Substitutions in a nanobody against 7,8-dihydroneopterin aldolase

The target was 7,8-dihydroneopterin aldolase from Prevotellaceae, or possibly one domain of it: MHIHPTEIRLSDLRFRAYHGVLPQERVVGNDYCVNLSLTLSAVADATYTDQLEGTVNYAEAYQIVQAEMAAPSALLEHVAQRILTRLFNRFDLVEKAAVEVIKINPPFSADGAKAAVCLTATR

The binder began as this nanobody, numbered sequentially rather than by an antibody scheme: QVQLQESGGGLVQAGGSLRLSCAASGRTFSIANVGWFRQAPGKEREFVAAIDWRDGSTYDADSVKGRFAISRDNAKNTVYLQMNSLKPEDTAVYYCAAHAIYRDRGGVESRSYWGQGTQVTVSS

The predicted pose of the binder on its target:
């Protein structure tokens, strides 16, 4: 049996955040959903050792997302870029990452609409 | 908790002026942005003006540009809306809203707060 490179996913991370170019967005905020996918360079050693050192600590990855979502930016592309940069800098094991930042009910649309930016990067 | 209290509303003739105040109170918070919104009967709430607390930048909706001015008094944690050249279509309940930041041992938390609103009525 040969296990392929590990993928770690954090899905449906919910935040109230204050990103946007519109002044009202910076006052009242919007709801966001963030999806994250991390592909490691190989199968994580933790698969065999049951030790946290041999994988990406997904609680710590969540804390990175949380911190960057708490810092307002005008553009979601910039937020997504900040998240990716910190993930690659923090976790040497990560070979590829994708982040999707979804703004729920943006001000230009009817109820239920979403606007999203997805950035994907490789080391 | 942050509490926002609006004051200064009332009845005024067209062409007149009013100054609204929004006082913020509560413990262990800082304000990042404050804005004014209004809602006329049967209409959706609309943005009027905002101020960025850190650099003092102000923003006005097109419908009030040149007539309304937002300002602040950092010492009193108070934001003002000077309303000049008032028109009957400015009649609405005016709400103050703020993005407030709390810092505690576990990190940073942000929330929006709203006042109860103050009625402004502009007669012909």
């Amino acid at each position: 049996m040969h296990i392929h490179p590990t993928e770690i996913r954090l899905s449906d991370l919910r935040f109230r955040a204050y990103h946007g170019v519109l002044p009202q967005e910076r006052v009242v905020g919007n709801d966001y959903c963030v999806n994250l996918s991390l592909t490691l360079s190989a199968v994580a050693d933790a698969t065999y050792t049951d030790q946290l050192e041999g994988t990406v600590n997904y609680a710590e990855a969540y804390q990175i997302v949380q911190a960057e979502m708490a810092a307002p930016s005008a553009l979601l592309e910039h937020v997504a870029q900040r998240i990716l940069t910190r993930l690659f800098n923090r976790f040497d094991l990560v070979e590829k990452a994708a982040v999707e930042v979804i703004k729920i009910n943006p001000p230009f649309s009817a109820d239920g609409a979403k606007a999203a930016v997805c950035l994907t990067a490789t080391r | 908790q942050v509490q926002l209290q609006e004051s200064g509303g009332g009845l005024v003739q067209a062409g007149g002026s009013l100054r609204l105040s929004c006082a913020a109170s509560g413990r262990t918070f800082s304000i990042a942005n404050v804005g004014w919104f209004r809602q006329a009967p049967g209409k959706e709430r609309e943005f009027v003006a905002a101020i960025d607390w850190r650099d003092g930048s102000t923003y006005d909706a097109d419908s009030v540009k040149g007539r309304f001015a937002i300002s602040r008094d950092n010492a009193k944690n108070t934001v003002y809306l000077q309303m000049n050249s008032l028109k009957p279509e400015d009649t609405a309940v005016y709400y103050c809203a703020a993005h407030a930041i709390y810092r505690d041992r576990g990190g940073v938390e942000s929330r929006s707060y709203w006042g109860q609103g103050t009625q402004v009525t502009v007669s012909s």

The site centred on a helical stretch of the target, with Pro23, Gln24, Arg26, Val27 and Val28, and on Tyr18 in a loop. From the binder's framework, Phe37 lay against Gln24, Val27 and Val28, Phe47 against Pro23 and Gln24, and Trp114 against Val28. Tyr59 in CDR2 rested on the target's Pro23.

The binder's Asn33 in CDR1 and His99 in CDR3 each hydrogen-bonded to the backbone of target Arg26 and touched Val27. Further along CDR3, Ser110 leaned on target Tyr18, while Ser112 hydrogen-bonded to that tyrosine and to the backbone of Val27 and Val28.

Every structure and every judgement about binding here came from computation, not from experiment. Each step began from the working design, the best so far, and its substitutions were carried forward only if it ranked higher.

Step 1. The pair p.Val34Leu/p.Tyr59Glu ranked lower than the starting design. In CDR1, leucine only grazed the target's Val27, as valine had, and Glu59 still met the target's Pro23. An aromatic ring probably suited that proline better than a charged side chain, although the two substitutions were not tested apart.

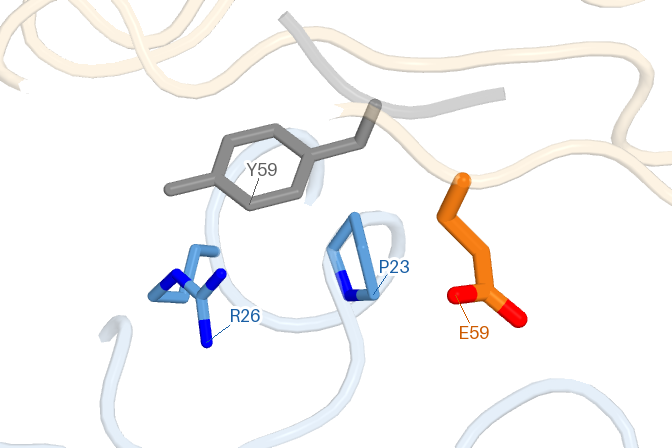
The substitution p.Tyr59Glu, with the old side chain in gray, the new one in orange, and target Pro23 and Arg26 in blue. Here and below, any dashes link polar atoms that lie close in one sampled model; a bond that most other predictions lack is treated as absent in the text.

Step 2. With p.Arg111Phe, in CDR3, the ranking was essentially unchanged. Arginine had only brushed the target's Tyr18, whereas phenylalanine hydrogen-bonded to it through its own backbone. Meanwhile the binder's His99 lost its bond to target Arg26, so gain and loss may have cancelled.

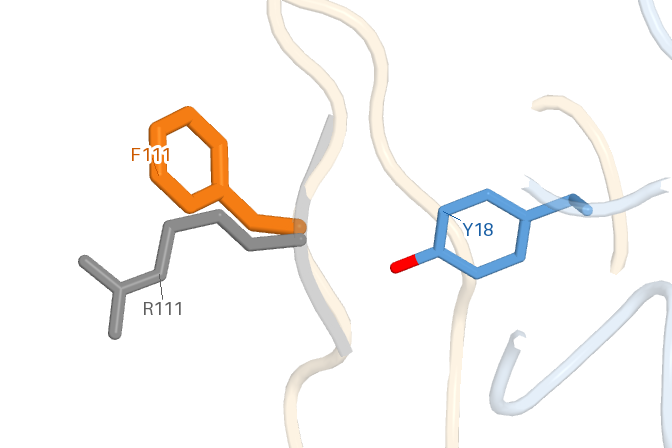
The substitution p.Arg111Phe beside target Tyr18.

Step 3. The combination p.His99Glu/p.Ser112Asn ranked far lower. The original CDR3 residues had gripped the target's Tyr18 and its backbone from Arg26 to Val28, and the variant could not be placed reliably. A carboxylate facing backbone carbonyls, or a larger amide in the serine's space, could each have disrupted that network.

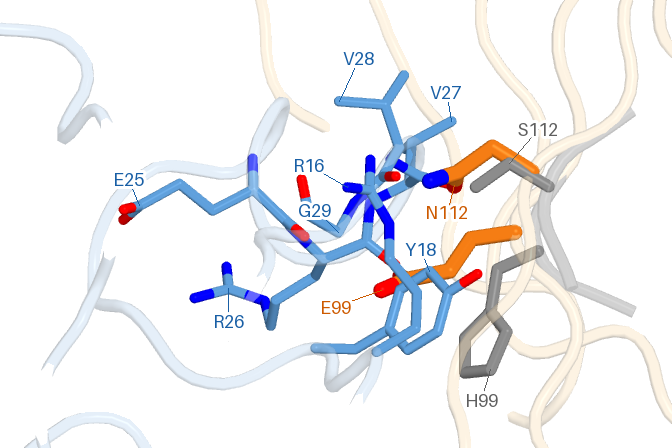
The p.His99Glu/p.Ser112Asn variant laid onto the earlier pose, with target residues including Tyr18, Arg26, Val27 and Val28.

Step 4. A lower rank followed p.Asn33Ile/p.His99Leu. Ile33 spread over the target's Pro23, Arg26 and Val27, and Leu99 kept Tyr18 but left Val27. Neither side chain could hydrogen-bond to the Arg26 backbone, and the binder's Ser112 let go of target Val28. New contacts, including binder Ile101 with target Pro72 and binder Ser110 with the backbone of target Ala70, apparently did not compensate.

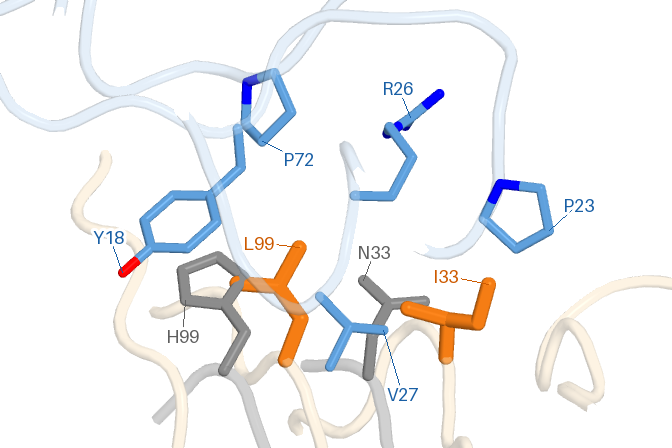
The substitutions p.Asn33Ile/p.His99Leu among target Tyr18, Pro23, Arg26, Val27 and Pro72.

Step 5. The variant p.Tyr59Val/p.Arg111Met came out far lower, and no trustworthy arrangement of the complex emerged. Tyr59 had covered the target's Pro23, while Arg111 had hardly reached the target. Shortening the aromatic side chain was therefore the likelier cause, though methionine could not be cleared.

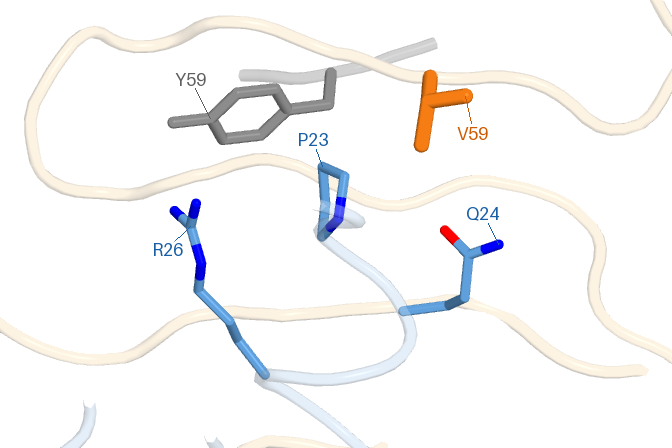
The substitution p.Tyr59Val near target Pro23, Gln24 and Arg26.

Step 6. The pair p.His99Leu/p.Arg111Leu ranked about level with the working design. Leu99 again held only the target's Tyr18, and Leu111 stayed marginal. The binder's Asn33 slipped off target Val27 and its Ser112 off Val28, but CDR3 gained contacts with target Gln66, Ala70 and Pro72. His99 thus seemed replaceable when other contacts made up the difference.

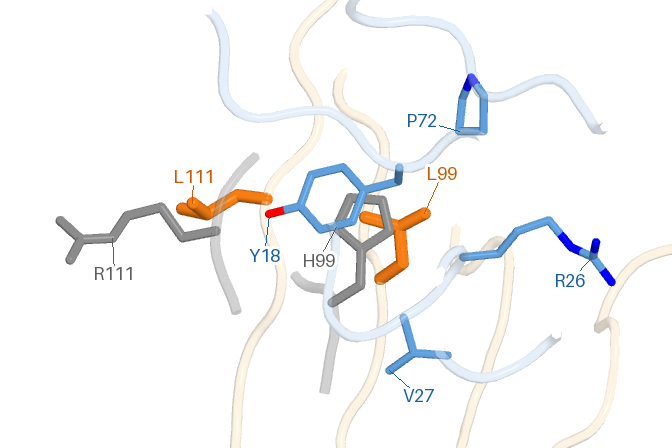
The substitutions p.His99Leu/p.Arg111Leu with target Tyr18, Arg26, Val27 and Pro72.

Step 7. Introducing p.Asn33Gly/p.Arg111His lowered the rank and left the binding geometry uncertain. Glycine had no side chain to replace the hold of Asn33 on the target's Arg26 and Val27, and it may also have loosened CDR1. The histidine's share could not be separated.

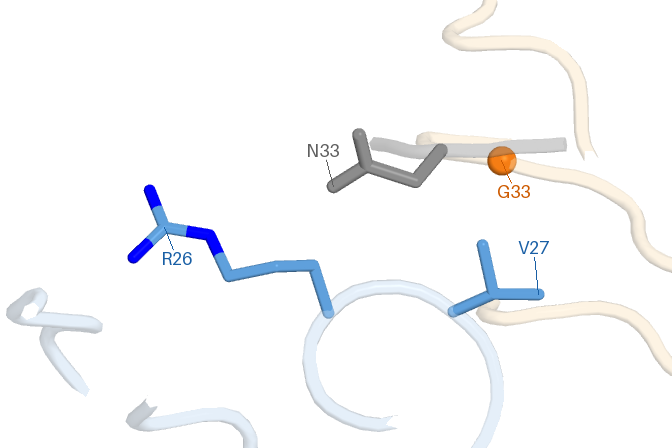
The substitution p.Asn33Gly beside target Arg26 and Val27.

Step 8. The substitutions p.Asp55Gly/p.Arg105Asp made no real difference to the ranking. These positions, in CDR2 and CDR3, had no persistent contact with the target before or after. Elsewhere, binder His99 lost its bond to target Arg26 and binder Ser110 left target Tyr18. The contacts did not explain why those losses cost so little.

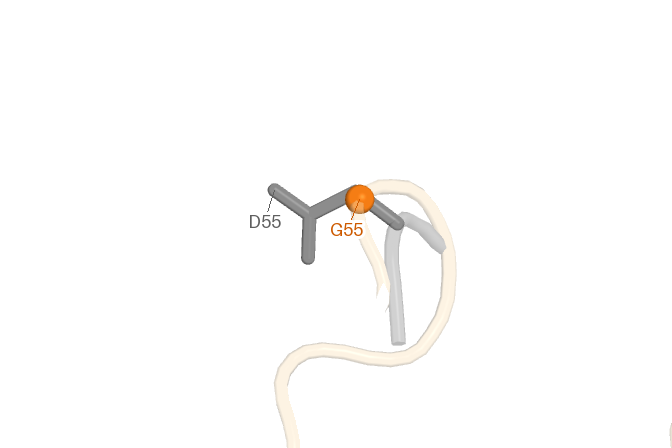
The substitution p.Asp55Gly, with no target residue near enough to be drawn.

Step 9. On its own, p.Arg111Ser left the rank about where it was. Serine skimmed the target's Tyr18 just as arginine had, and no other contact changed. Neither length nor positive charge appeared necessary at this binder position.

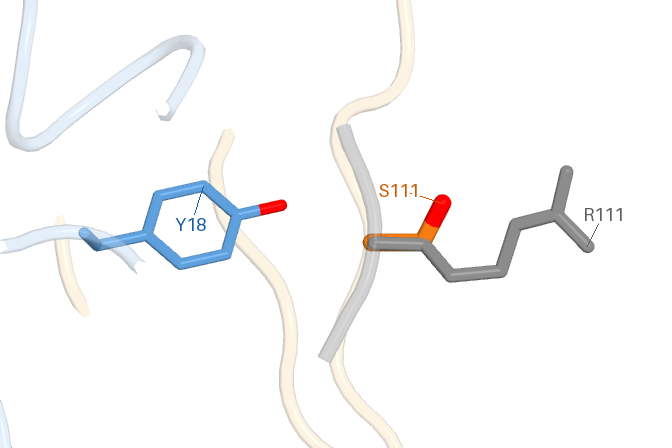
The substitution p.Arg111Ser next to target Tyr18.

Step 10. With p.Val34Thr/p.Arg111Pro, the design ranked far lower. Both original residues had made only glancing contact, yet the variant found no dependable placement, so lost contacts offered little explanation. Proline may have bent CDR3 beside the binder's Ser112, or a polar threonine may have unsettled a position that usually faces the nanobody's core.

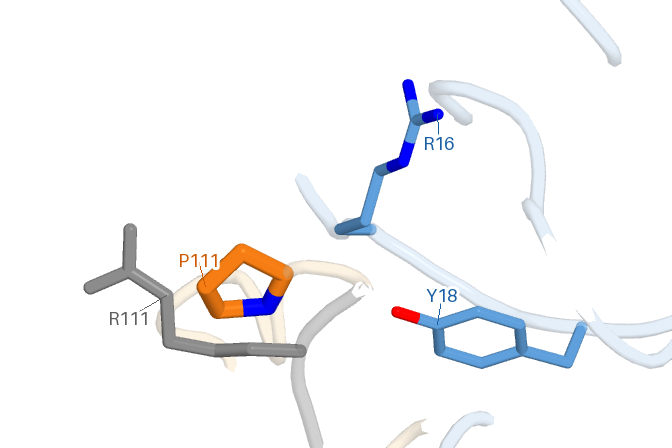
The substitution p.Arg111Pro with target Arg16 and Tyr18.

Step 11. Two neighbouring CDR1 substitutions, p.Val34His/p.Gly35Tyr, sent the design far lower. Valine and glycine had sat just within reach of the target's Val27, and their replacements gave no convincing complex. There was plausibly too little room for added rings, either against the target or within the nanobody.

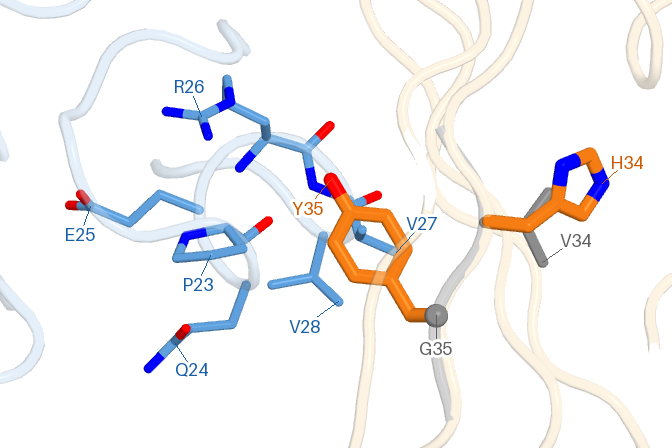
The p.Val34His/p.Gly35Tyr variant superimposed on the earlier pose, with target Pro23 through Val28.

Step 12. The design carrying p.Tyr59Val/p.Ser110Arg ranked far lower, and its position on the target was unresolved. It gave up the ring that lay on target Pro23 and put a long, charged side chain where serine had met target Tyr18. Valine at binder position 59 had now appeared in two large drops, though never alone.

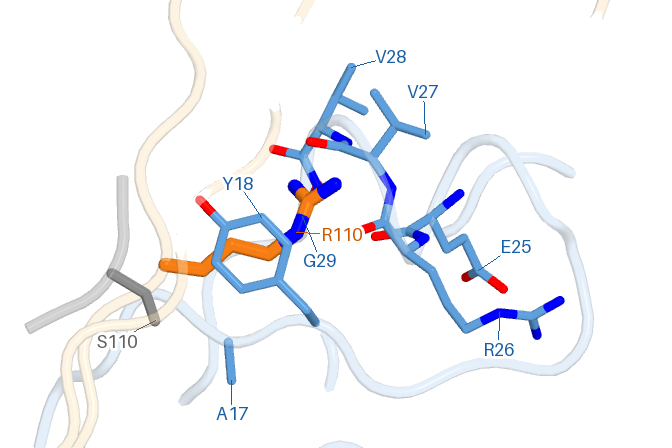
The substitution p.Ser110Arg laid onto the earlier pose, with target Ala17, Tyr18 and Glu25 through Gly29.

Step 13. The single substitution p.Ser110Asn ranked higher and entered the working design. Asparagine kept the serine's contact with target Tyr18 and added a hydrogen bond to the backbone of Ala70, in another helical part of the target. Its slightly longer amide side chain seemed able to bridge these two regions without sacrificing another contact.

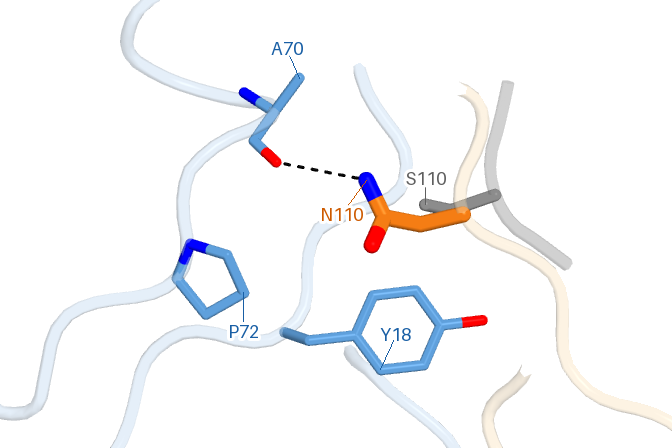
The substitution p.Ser110Asn with target Tyr18, Ala70 and Pro72.

Step 14. Against that new working design, p.His99Tyr/p.Arg111Trp ranked far lower. His99 had fitted between the target's Tyr18 and Val27 while bonding to the Arg26 backbone, and the variant could not be modelled with confidence. Two bulky rings may have crowded CDR3. Since position 111 had accepted phenylalanine, suspicion fell more on Tyr99.

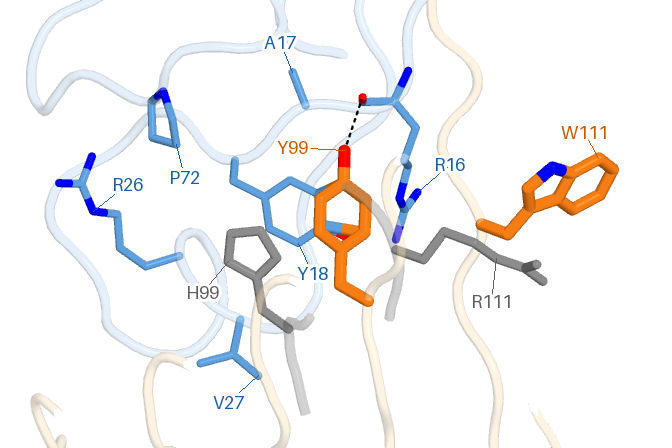
The substitutions p.His99Tyr/p.Arg111Trp among target residues including Tyr18, Arg26, Val27 and Pro72.

Step 15. A far lower rank came with p.Asn33Ser/p.Gly35Ser, which yielded no reliable binding geometry. Ser33 may have been too short to reproduce the asparagine's contacts with target Arg26 and Val27. Alternatively, even a small side chain at binder position 35 may have been too much, which would also fit step 11.

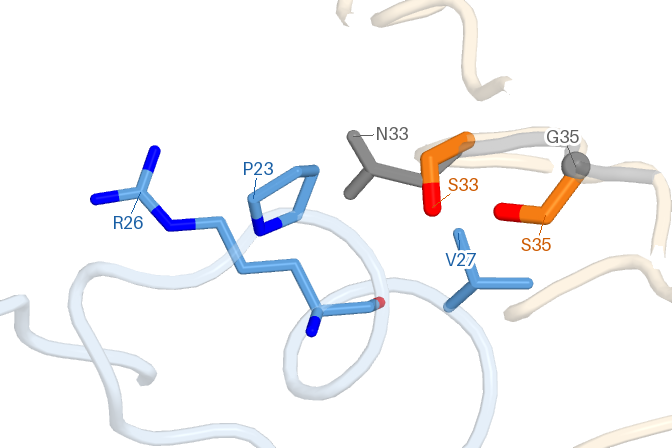
The p.Asn33Ser/p.Gly35Ser variant placed on the earlier pose, with target Pro23, Arg26 and Val27.

Step 16. Together, p.Asn33Ile/p.Arg111Phe ranked higher, and both were carried forward. Ile33 gave up the backbone hydrogen bond but still lay against the target's Arg26 and Val27, while Phe111 scarcely reached Tyr18. Elsewhere, binder Asp52 in CDR2 formed a salt bridge with target Arg26, and binder Val108 settled against target Ala70. Ile33 had ranked lower alongside Leu99 in step 4, so it may have depended on His99 still bonding to the Arg26 backbone. Phe111 alone had been neutral in step 2, but that was before Asn110, and neither substitution could take sole credit.

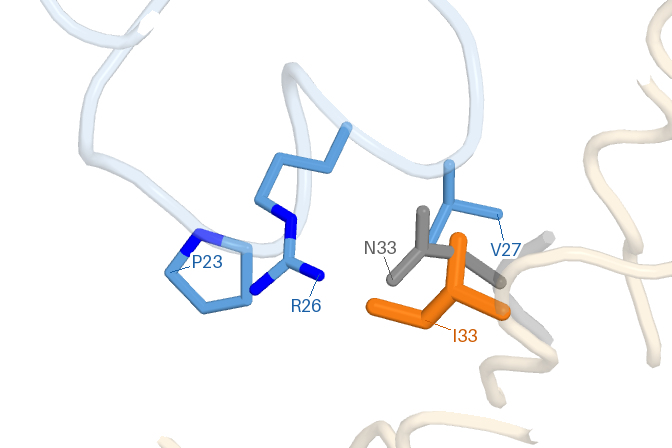
The substitution p.Asn33Ile beside target Pro23, Arg26 and Val27.

Step 17. The CDR3 pair p.Val108Thr/p.Ser112Thr moved the design higher and was kept. Thr108 rested on the target's Ala70, as valine had. Thr112 preserved the hydrogen bonds to target Tyr18 and Val27 and restored packing against Val28, which the serine had by then lost. Its extra methyl group offered a plausible reason, though it was not tested alone. The binder's framework Glu44 also came near the target's Asp111, a potentially unfavourable meeting of negative charges.

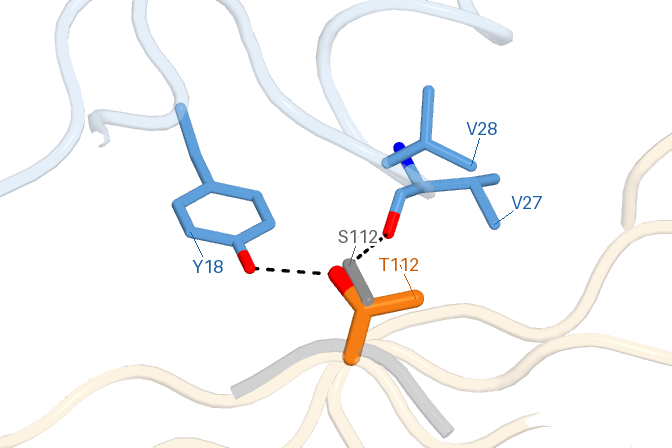
The substitution p.Ser112Thr with target Tyr18, Val27 and Val28.

The best design overall therefore carried p.Asn33Ile/p.Val108Thr/p.Ser110Asn/p.Arg111Phe/p.Ser112Thr. It ranked far higher than the start, and its interface was predicted with moderate confidence.

Its sequence was: QVQLQESGGGLVQAGGSLRLSCAASGRTFSIAIVGWFRQAPGKEREFVAAIDWRDGSTYDADSVKGRFAISRDNAKNTVYLQMNSLKPEDTAVYYCAAHAIYRDRGGTENFTYWGQGTQVTVSS

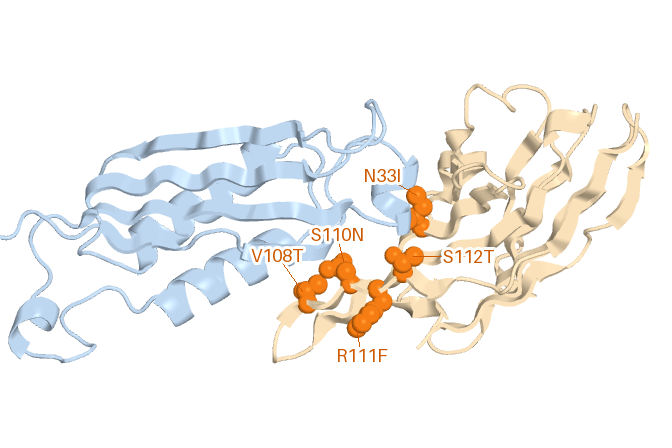
The whole final complex, with the target in pale blue, the binder in pale orange, and side chains that differ from the start as orange spheres.

The predictions favoured a binder that covered the target's Pro23 to Val28 stretch with aromatic and aliphatic side chains. Phe37, Phe47, Tyr59, Trp114 and Ile33 did that work, although the three framework aromatics were never varied. Polar partners surrounded the target's Arg26, with a salt bridge from binder Asp52, a hydrogen bond from Tyr59, and a bond to its backbone from His99.

In CDR3, the predictions favoured compact side chains that could both pack and hydrogen-bond. Asn110 linked the target's Tyr18 to Ala70, and Thr112 linked Tyr18 to Val27 and Val28. Beside them, binder Thr108 lay on target Ala70 and binder Ile101 on target Pro72. Position 111 contributed little direct contact and tolerated serine or phenylalanine.

The changes to avoid were less certain, because every lower-ranking variant carried two substitutions. The predictions went against designs that replaced binder Val34 or Gly35, removed the ring at 59, shrank residue 33, put glutamate or tyrosine at 99, or placed arginine at 110, proline at 111 or asparagine at 112. They favoured keeping the aromatic surface and the bonds to the target's backbone, then extending them with modest changes in side-chain size.